# Binding a TonB-Dependent Receptor: How Side Chains Shape an Interface

The target is a TonB-dependent receptor from Flavobacterium, and the sequence shown may be only one of its domains.

Target sequence: MKKIISLFFCHLAILSFGQEAATKSKVIRGFVFDNSYYASIPLPAVEIPIEIIGMERKTKTDNDGKFEIEAKEGDVLIIHDAFIKTQKILITDKNCYEINLGTVIESYPIYFQSKKVARQNSRYYRKLVKKVMKKIESGFYNCLD

Starting binder, a 63-residue minibinder: DMVEKVLNMMKENVSPRVVIEAIRKYLREHPEKPEEFIEELFEKAKESPRVRSRLFKILMALS

Backbone model:
């Protein structure tokens, strides 16, 4: 009878300690921007990998530069891609993060852009700026509540 | 062809230095029509915002 009681007590104590050590995850959101396009505003960075250091939890930004990922305070996000500087962001009590990418490529004027390509790029980025400005005005990118 | 090779390098996370040197080599070897090569790259990149973004950054470096 004493041996059986001792085994149950030890089992309960192990579960109690494990439960106290658990920290709750939360879903954080963020917006990733790239300022290397010579546009009048920074533009959403699309399909950028987002990972948590030391975990197998991964996501990527969508067409609006938005991501959501489960994380807890003290976790470190890593943003790593071939065309950007690696960034690490500490997760705090904030639930929303605005991230501005650094590029590994210095920006210079384009010299090989034909008149056709220049017109295409001008049209593309003007449309994208208008889309992003409307989303800013509607509060889509608001990280401050 | 070289357009497809460059586009594949940009899809496969190849470093921008390697991509830039491949483009510079091609343009040195084909100096007669550099704009046509660039036009084809942008035309084929239209369907991928990520590739288009990378292509734009590369072309800003080719000065």
């Amino acid at each position: 009878m004493k041996k059986i009681i001792s085994l149950f007590f030890c089992h309960l104590a192990i579960l109690s300690f494990g439960q106290e050590a658990a920290t709750k995850s939360k879903v954080i959101r963020g917006f990733v921007f790239d300022n290397s396009y010579y546009a009048s505003i920074p533009l959403p960075a699309v399909e950028i990998p987002i990972e948590i250091i030391g975990m197998e939890r991964k996501t990527k930004t969508d067409n609006d530069g938005k991501f959501e990922i489960e994380a807890k305070e003290g976790d470190v996000l890593i943003i790593h891609d071939a065309f950007i500087k690696t960034q690490k962001i500490l997760i705090t009590d904030k639930n929303c993060y605005e991230i501005n990418l650094g590029t590994v490529i210095e920006s210079y004027p384009i010299y090989f852009q034909s008149k056709k390509v220049a017109r295409q790029n001008s049209r593309y980025y003007r449309k994208l700026v208008k889309k992003v400005m409307k989303k800013i005005e509607s509060g889509f990118y608001n990280c401050l509540d | 062809d070289m357009v497809e090779k460059v586009l594949n390098m940009m899809k496969e996370n190849v470093s921008p230095r390697v991509v830039i040197e491949a483009i510079r080599k091609y343009l040195r070897e084909h100096p007669e029509k550099p704009e046509e090569f660039i036009e084809e790259l942008f035309e084929k990149a239209k369907e991928s915002p990520r590739v288009r973004s990378r292509l734009f950054k590369i072309l800003m470096a080719l000065s």

The structures and the effects on binding described here are computed, reasonable guesses from a prediction model, and none has been measured.

## The binder's first contact loop and its C-terminal end

The first mutant carries V14N, and when this change is placed in the starting design, which serves as the first baseline, predicted binding stays about where it was. V14 sits in the loop before the binder's helix 2, where it makes only faint contact with the target's A82 and F83. N14 touches the same two residues just as lightly. Elsewhere, the binder's I20 now lies against the target's I110. A position with so little contact probably has little to lose when a greasy side chain becomes a polar one. The baseline is unchanged.

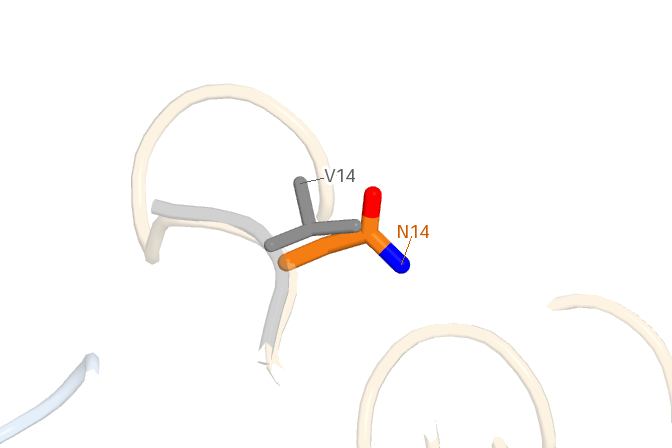
V14N in close-up, with the old side chain in gray and the new one in orange; no target residue, which would be blue, is close enough to be drawn. The close-ups each come from a single predicted structure, whose polar contacts are dashed; the discussion ignores those that don't recur across predictions.

The next mutant combines I38M, R52K and M60P, and under these changes the modelled interface becomes neither clearly stronger nor clearly weaker. On helix 3, I38 has slight contact with the target's F112 and V117, while M38 has slight contact with V117, Q120 and N121. On helix 4, R52 hydrogen-bonds to the target's N121 and rests against Y124; K52 keeps the positive charge but has no steady partner. On the binder's strand, M60 lies against the target's Y38 and I110, and P60 against Y38 and Y125. The whole pose shifts. The binder's R24 gains a hydrogen bond to the backbone of P109, while E39 loses its hydrogen bond to S114. These gains and losses may offset one another, but the contacts cannot show how much each change matters. The baseline stays.

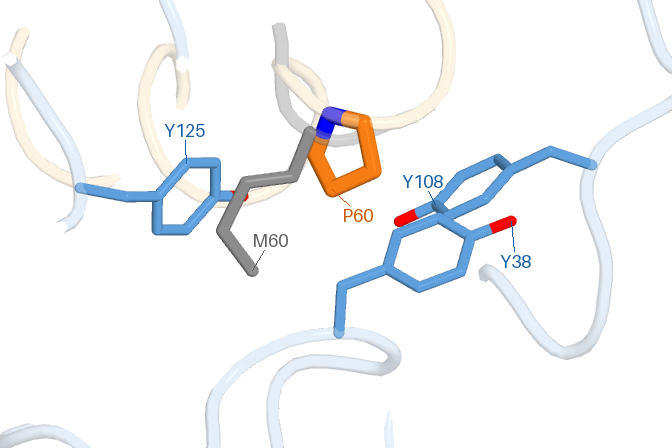
M60P, with the old binder laid onto the new pose, near the target's Y38, Y108 and Y125.

Judged against the same baseline, the mutant with P16Y, S53N and L59V is predicted to bind worse. P16, at the start of helix 2, nestles against the target's F83, V104 and I105. S53, on helix 4, hydrogen-bonds to the target's Y37, and L59, on the strand, covers I110. The model gives no trustworthy placement for the mutant, so its new contacts cannot be read. Tyrosine is much larger than proline and may be hard to fit at position 16, but the other two changes could equally be responsible. None of the three is kept.

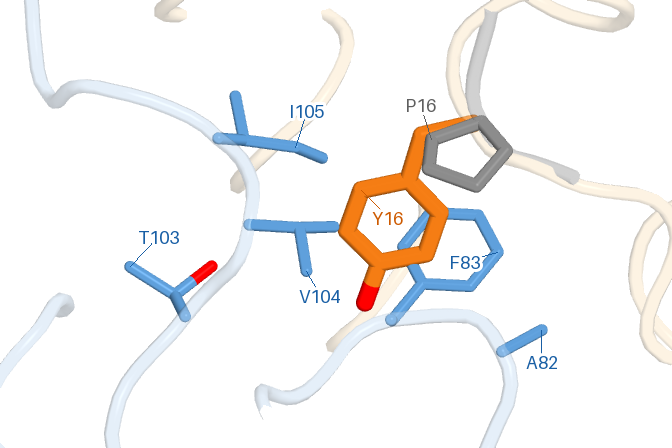
P16Y, with the mutant laid onto the earlier design's pose, near the target's A82, F83, T103, V104 and I105.

Next to the baseline, the S63R mutant is expected to bind about equally well. S63 is the binder's last residue and lies against the target's Y111. R63, though longer and positively charged, stays against that same tyrosine, and the binder's neighboring A61 picks up contact with Y108. Since the main contact survives, the end of the chain seems able to accept a larger side chain without much effect. The baseline remains the starting design.

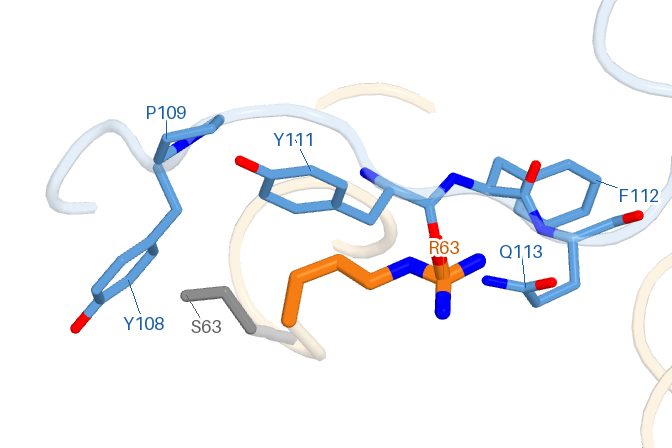
S63R at the end of the binder, near the target's Y108, P109, Y111, F112 and Q113.

## Helix 3 against V117 and N121

With F42Y as the only change, the model predicts that binding to the target rises by a large margin. F42 sits on helix 3, against the target's V117 and N121, and Y42 keeps both neighbors. The change retains the aromatic ring and adds a hydroxyl group, which may suit a site where greasy V117 lies beside polar N121, although no new hydrogen bond appears there. Other contacts change too: the binder's I20 and I23 now cover I110, R24 hydrogen-bonds to the backbone of Y108, and E35 leaves S114. Because F42Y stands alone, the predicted gain belongs to it. It is carried forward, and the design containing it is the new baseline.

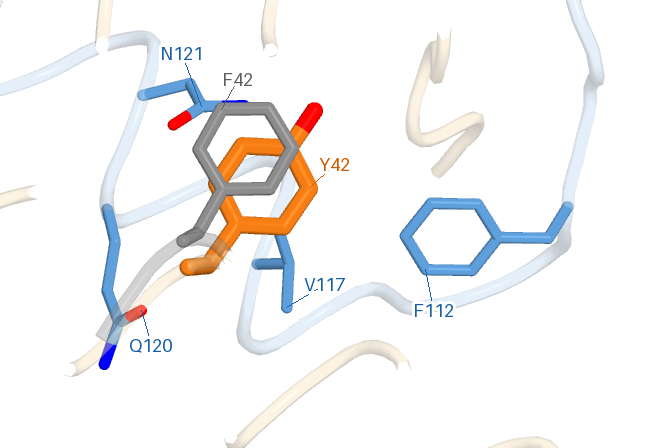
F42Y on helix 3, near the target's F112, V117, Q120 and N121.

## The target's I110–S114 strand and the helices beside it

A mutant with I20L, L59F and L62K is predicted to have far weaker affinity for the target. In the baseline, L62 lies against the target's Y111 and Q113, and its backbone pairs with those of F112 and S114, joining the binder's strand to the target's. K62 keeps none of this and has only a backbone hydrogen bond to Y37. F59 exchanges I110 and F112 for Q113, and L20 moves from I110 to Y108. The pose shifts as well, and R24 loses both of its contacts. The lost strand pairing is a likely contributor, but three changes arrive together and none can be blamed alone. The baseline keeps its original residues.

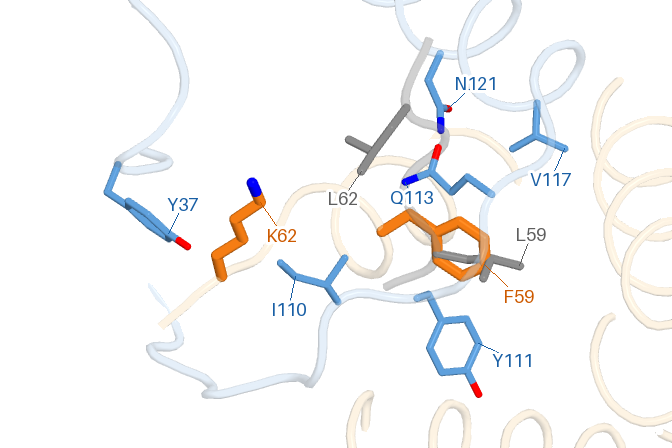
L62K and L59F, with the old binder laid onto the new pose, near the target's Y37, I110, Y111, Q113, V117 and N121.

The combination of R24E, R52V and K57E, when placed in the baseline, shifts predicted binding strongly in the unfavorable direction. R24, on helix 2, hydrogen-bonds to the backbone of the target's Y108 and lies along I110. On helix 4, R52 rests against Y124, while K57 forms a salt bridge with D34 and touches Y37. The mutant's pose is too uncertain to show what replaces these contacts. K57E would set a negative charge near the negative D34, so repulsion is a reasonable suspicion, though the effects of the three changes cannot be separated. All are dropped.

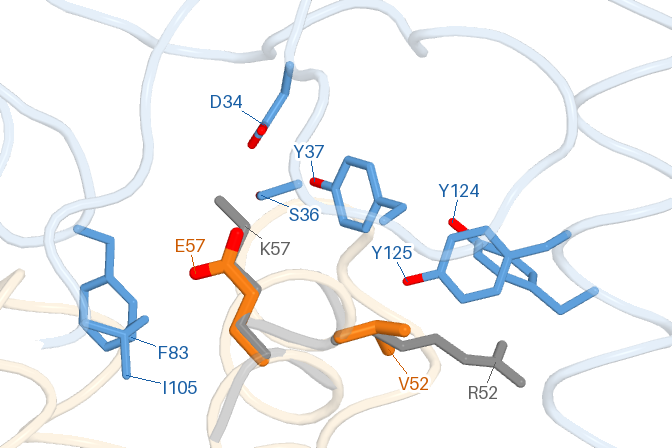
K57E and R52V, with the mutant laid onto the earlier design's pose, near the target's D34, S36, Y37, F83, I105, Y124 and Y125.

Under I20S and I38Y, the predicted interface becomes far weaker. I20, on helix 2, covers the target's I110, and S20 still reaches that residue. I38, on helix 3, lies against F112, and so does Y38. Farther away, the binder's P16 loses A82 and F56 loses N121. Serine is smaller and more polar than isoleucine, so it probably offers I110 a poorer greasy surface, but the contribution of I38Y remains unknown. The baseline stands.

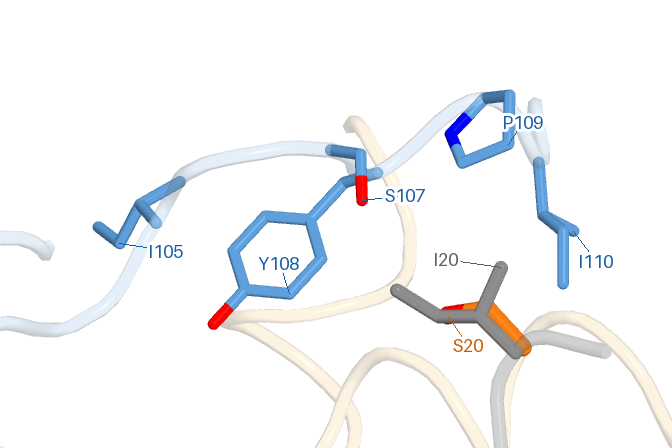
I20S on helix 2, near the target's I105, S107, Y108, P109 and I110.

Judged against the baseline, N13D with L62M confers much poorer predicted binding. N13 sits in the loop before helix 2, where its side chain hydrogen-bonds to the backbone of the target's A82. L62 provides the strand pairing with F112 and S114 described earlier. The mutant has no reliable pose, so the fate of both contacts is unclear. Aspartate does bring a negative charge to a region that includes the target's negative D81, which may be unfavorable. L62M could also matter, and neither change is kept.

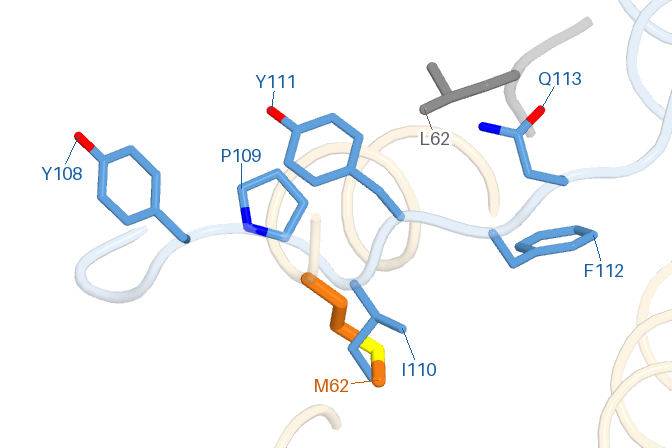
L62M on the binder's strand, with the mutant laid onto the earlier design's pose, near the target's Y108, P109, I110, Y111, F112 and Q113.

## Helices 3 and 4 around N121

Next to the baseline, the mutant with Y42M and L59I is predicted to bind worse. Y42 lies against the target's V117 and N121; M42 keeps V117 but takes Q120 in place of N121. L59 covers I110 and F112, whereas I59 has only glancing contact with Q113, V117 and N121. The pose shifts, taking I20 and I23 off I110 and costing R24 its hydrogen bond to the backbone of Y108. Methionine lacks tyrosine's aromatic ring and hydroxyl, which fits the earlier result at position 42, but L59I may share the cost. Y42 and L59 stay in the baseline.

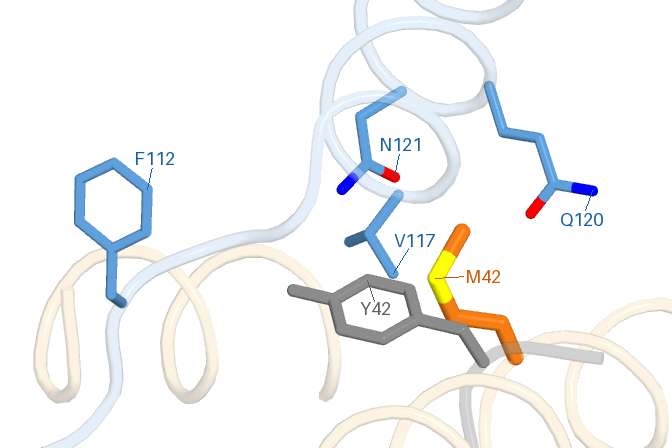
Y42M on helix 3, near the target's F112, V117, Q120 and N121.

With P49N, F56M and L62R together, predicted binding holds about steady. On helix 4, P49 has little contact beyond a light touch on the target's Y124, while N49 lies against V46. F56 touches Y37, N121 and Y125, and M56 keeps the last two. On the strand, R62 stays against Y111 and preserves the backbone pairing with F112 and S114, though it gives up Q113. That preserved pairing may help the design tolerate a long, charged side chain at position 62. The three changes are not carried forward.

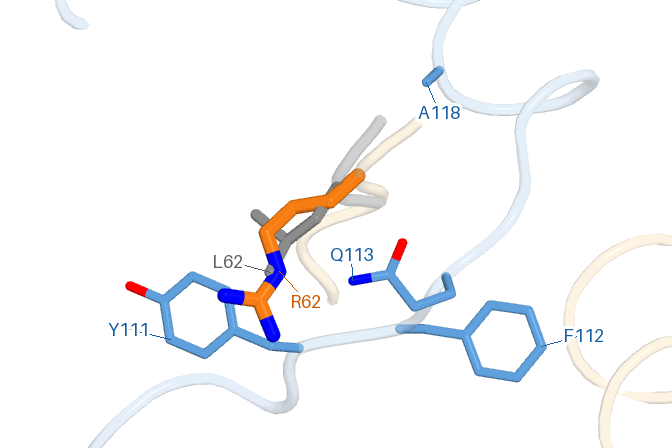
L62R on the binder's strand, near the target's Y111, F112, Q113 and A118.

The pair R54K and F56N is predicted to improve affinity for the target. Both residues are on helix 4. K54 does what R54 did, holding a salt bridge with the target's D81 and lying against F83. At position 56, the aromatic ring gives way to a polar side chain: N56 hydrogen-bonds to N121 and Y125 and rests against Y38. Not everything improves, since R24 loses its hydrogen bond to the backbone of Y108 and S53 loses its own to Y37. The polar side chain of N56 plausibly suits its polar partners, but the pair was not tested apart. Both changes enter the new baseline, alongside Y42.

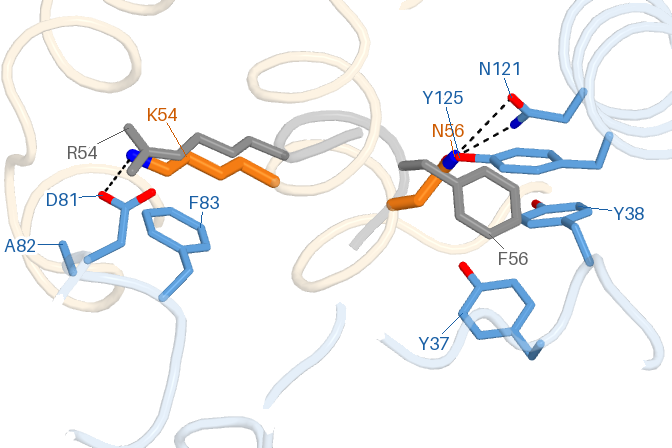
F56N and R54K on helix 4, near the target's Y37, Y38, D81, A82, F83, N121 and Y125.

## Facing the target's I110 and F112

When L59Y and M60L are placed in the baseline, predicted binding shifts sharply for the worse. Y59 leaves I110 but keeps F112, adding contact with V117 and a hydrogen bond to the backbone of S114. M60 begins with contacts to Y37, P109 and Y111, plus backbone pairing with I110 and F112; L60 retains only Y37. The new hydrogen bond evidently does not compensate in the model, and the lost pairing is a likely reason. Because the changes come together, the fault cannot be assigned to either one. The baseline keeps L59 and M60.

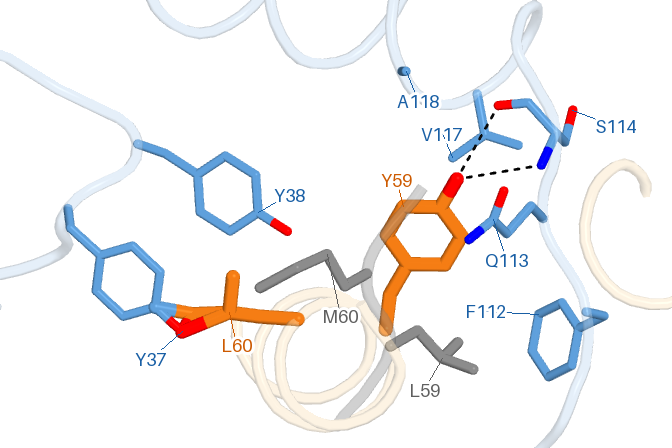
M60L and L59Y on the binder's strand, near the target's Y37, Y38, F112, Q113, S114, V117 and A118.

Under R24K alone, the predicted interface is neither appreciably stronger nor weaker. In this baseline, R24 lies along the target's I110, and K24 does the same. Both side chains are long and positively charged, which probably explains why the exchange matters so little. R24 stays in the baseline.

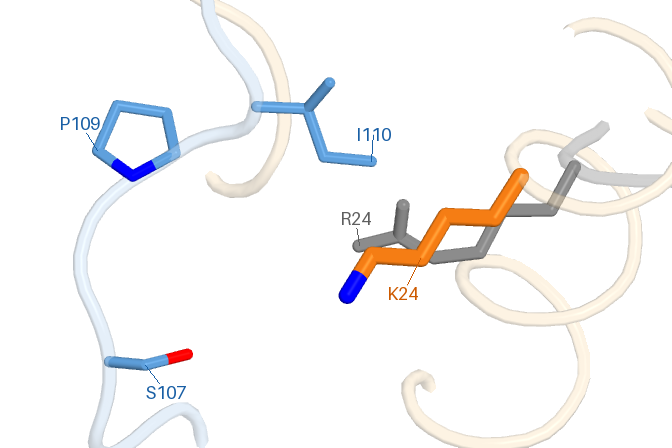
R24K on helix 2, near the target's S107, P109 and I110.

Judged against the baseline, I38M, N56M and L59T together confer better predicted binding. M38 lies against the target's F112, as I38 did. T59 keeps both I110 and F112 despite being smaller and more polar than leucine. M56 gives up the hydrogen bonds of N56 but rests against the same N121 and Y125. Elsewhere, the binder's Y42 regains N121 and S63 reaches K115, while M60 loses Y37 and P109. The contacts do not single out a cause, and no one change can claim the gain. All three are carried forward, making a new baseline.

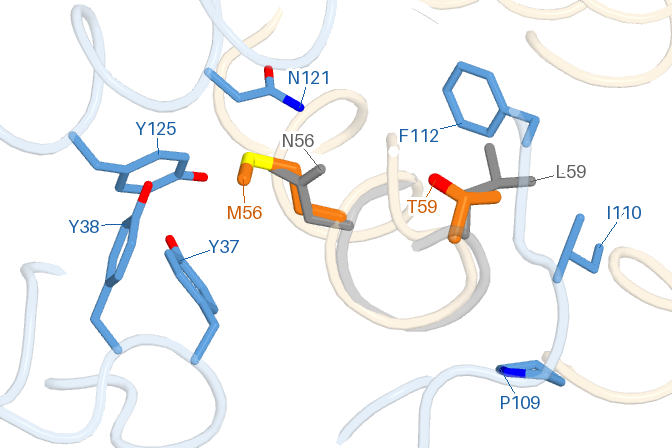
N56M and L59T, near the target's Y37, Y38, P109, I110, F112, N121 and Y125.

## Helices 3 and 4 beside S114 and Y124

Next to this baseline, the mutant with E39H, K46R and R52Y is predicted to bind far worse. E39, on helix 3, hydrogen-bonds to the target's S114 and lies against V117; H39 makes only slight contact with K116, V117 and Q120. The helix 4 side looks busier than before: Y52 keeps the hydrogen bond to N121 and touches both Y124 and Y125, while R46, on helix 3, gains a hydrogen bond to N121 and contact with Y124. Yet M38 and Y42 both lose F112. Replacing E39 removes a negative charge near the target's positive K115 and K116, a plausible cost, though the other two changes may contribute. The baseline keeps E39, K46 and R52.

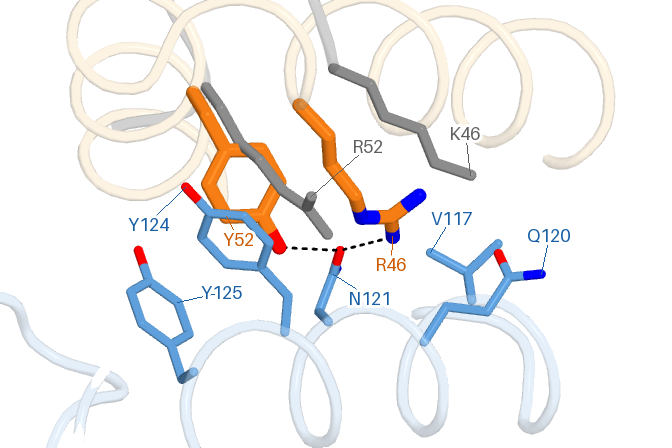
R52Y and K46R, near the target's V117, Q120, N121, Y124 and Y125.

## The best design

The best design is therefore the starting binder with I38M, F42Y, R54K, F56M and L59T. It is predicted to bind far better than the start.

Best binder: DMVEKVLNMMKENVSPRVVIEAIRKYLREHPEKPEEFMEELYEKAKESPRVRSKLMKITMALS

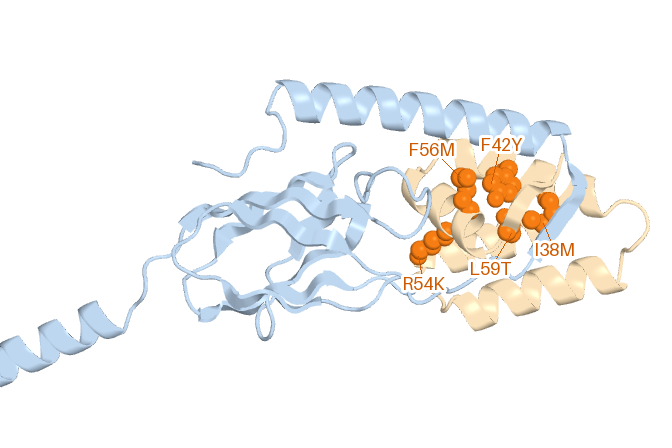
The whole complex, with the target in pale blue, the binder in pale orange, and the side chains that differ from the start as orange spheres.

## What this target wants from a binder

The predictions favor a binder whose strand pairs with the target's I110–S114 stretch. The backbones of M60 and L62 carry that pairing, and changes there are safest when they preserve it. At position 59, threonine belongs to an improved combination, while valine, phenylalanine, isoleucine and tyrosine each appear in weaker ones.

Helix 3 should present tyrosine at position 42, the best supported choice, beside V117 and N121. Glutamate at 39 suits S114 and the nearby lysines. Methionine at 38 is compatible with strong predicted binding, though its own effect is unproven.

On helix 4, the model favors positive side chains opposite acidic residues: R50 and K54 near D81, and K57 near D34. Position 56 accepts either asparagine or methionine beside N121 and Y125. On helix 2, I20 supplies a greasy surface for I110, and position 24 takes arginine or lysine equally well. N13 and P16 are sensible to keep near A82 and F83, although their replacements were tested only in combinations.

The chief things to avoid are negative charge near D34 or D81 and the loss of strand pairing. Positions 14 and 63 look more forgiving. Where changes were made together, these lessons remain inferences, and single changes would be needed to separate them.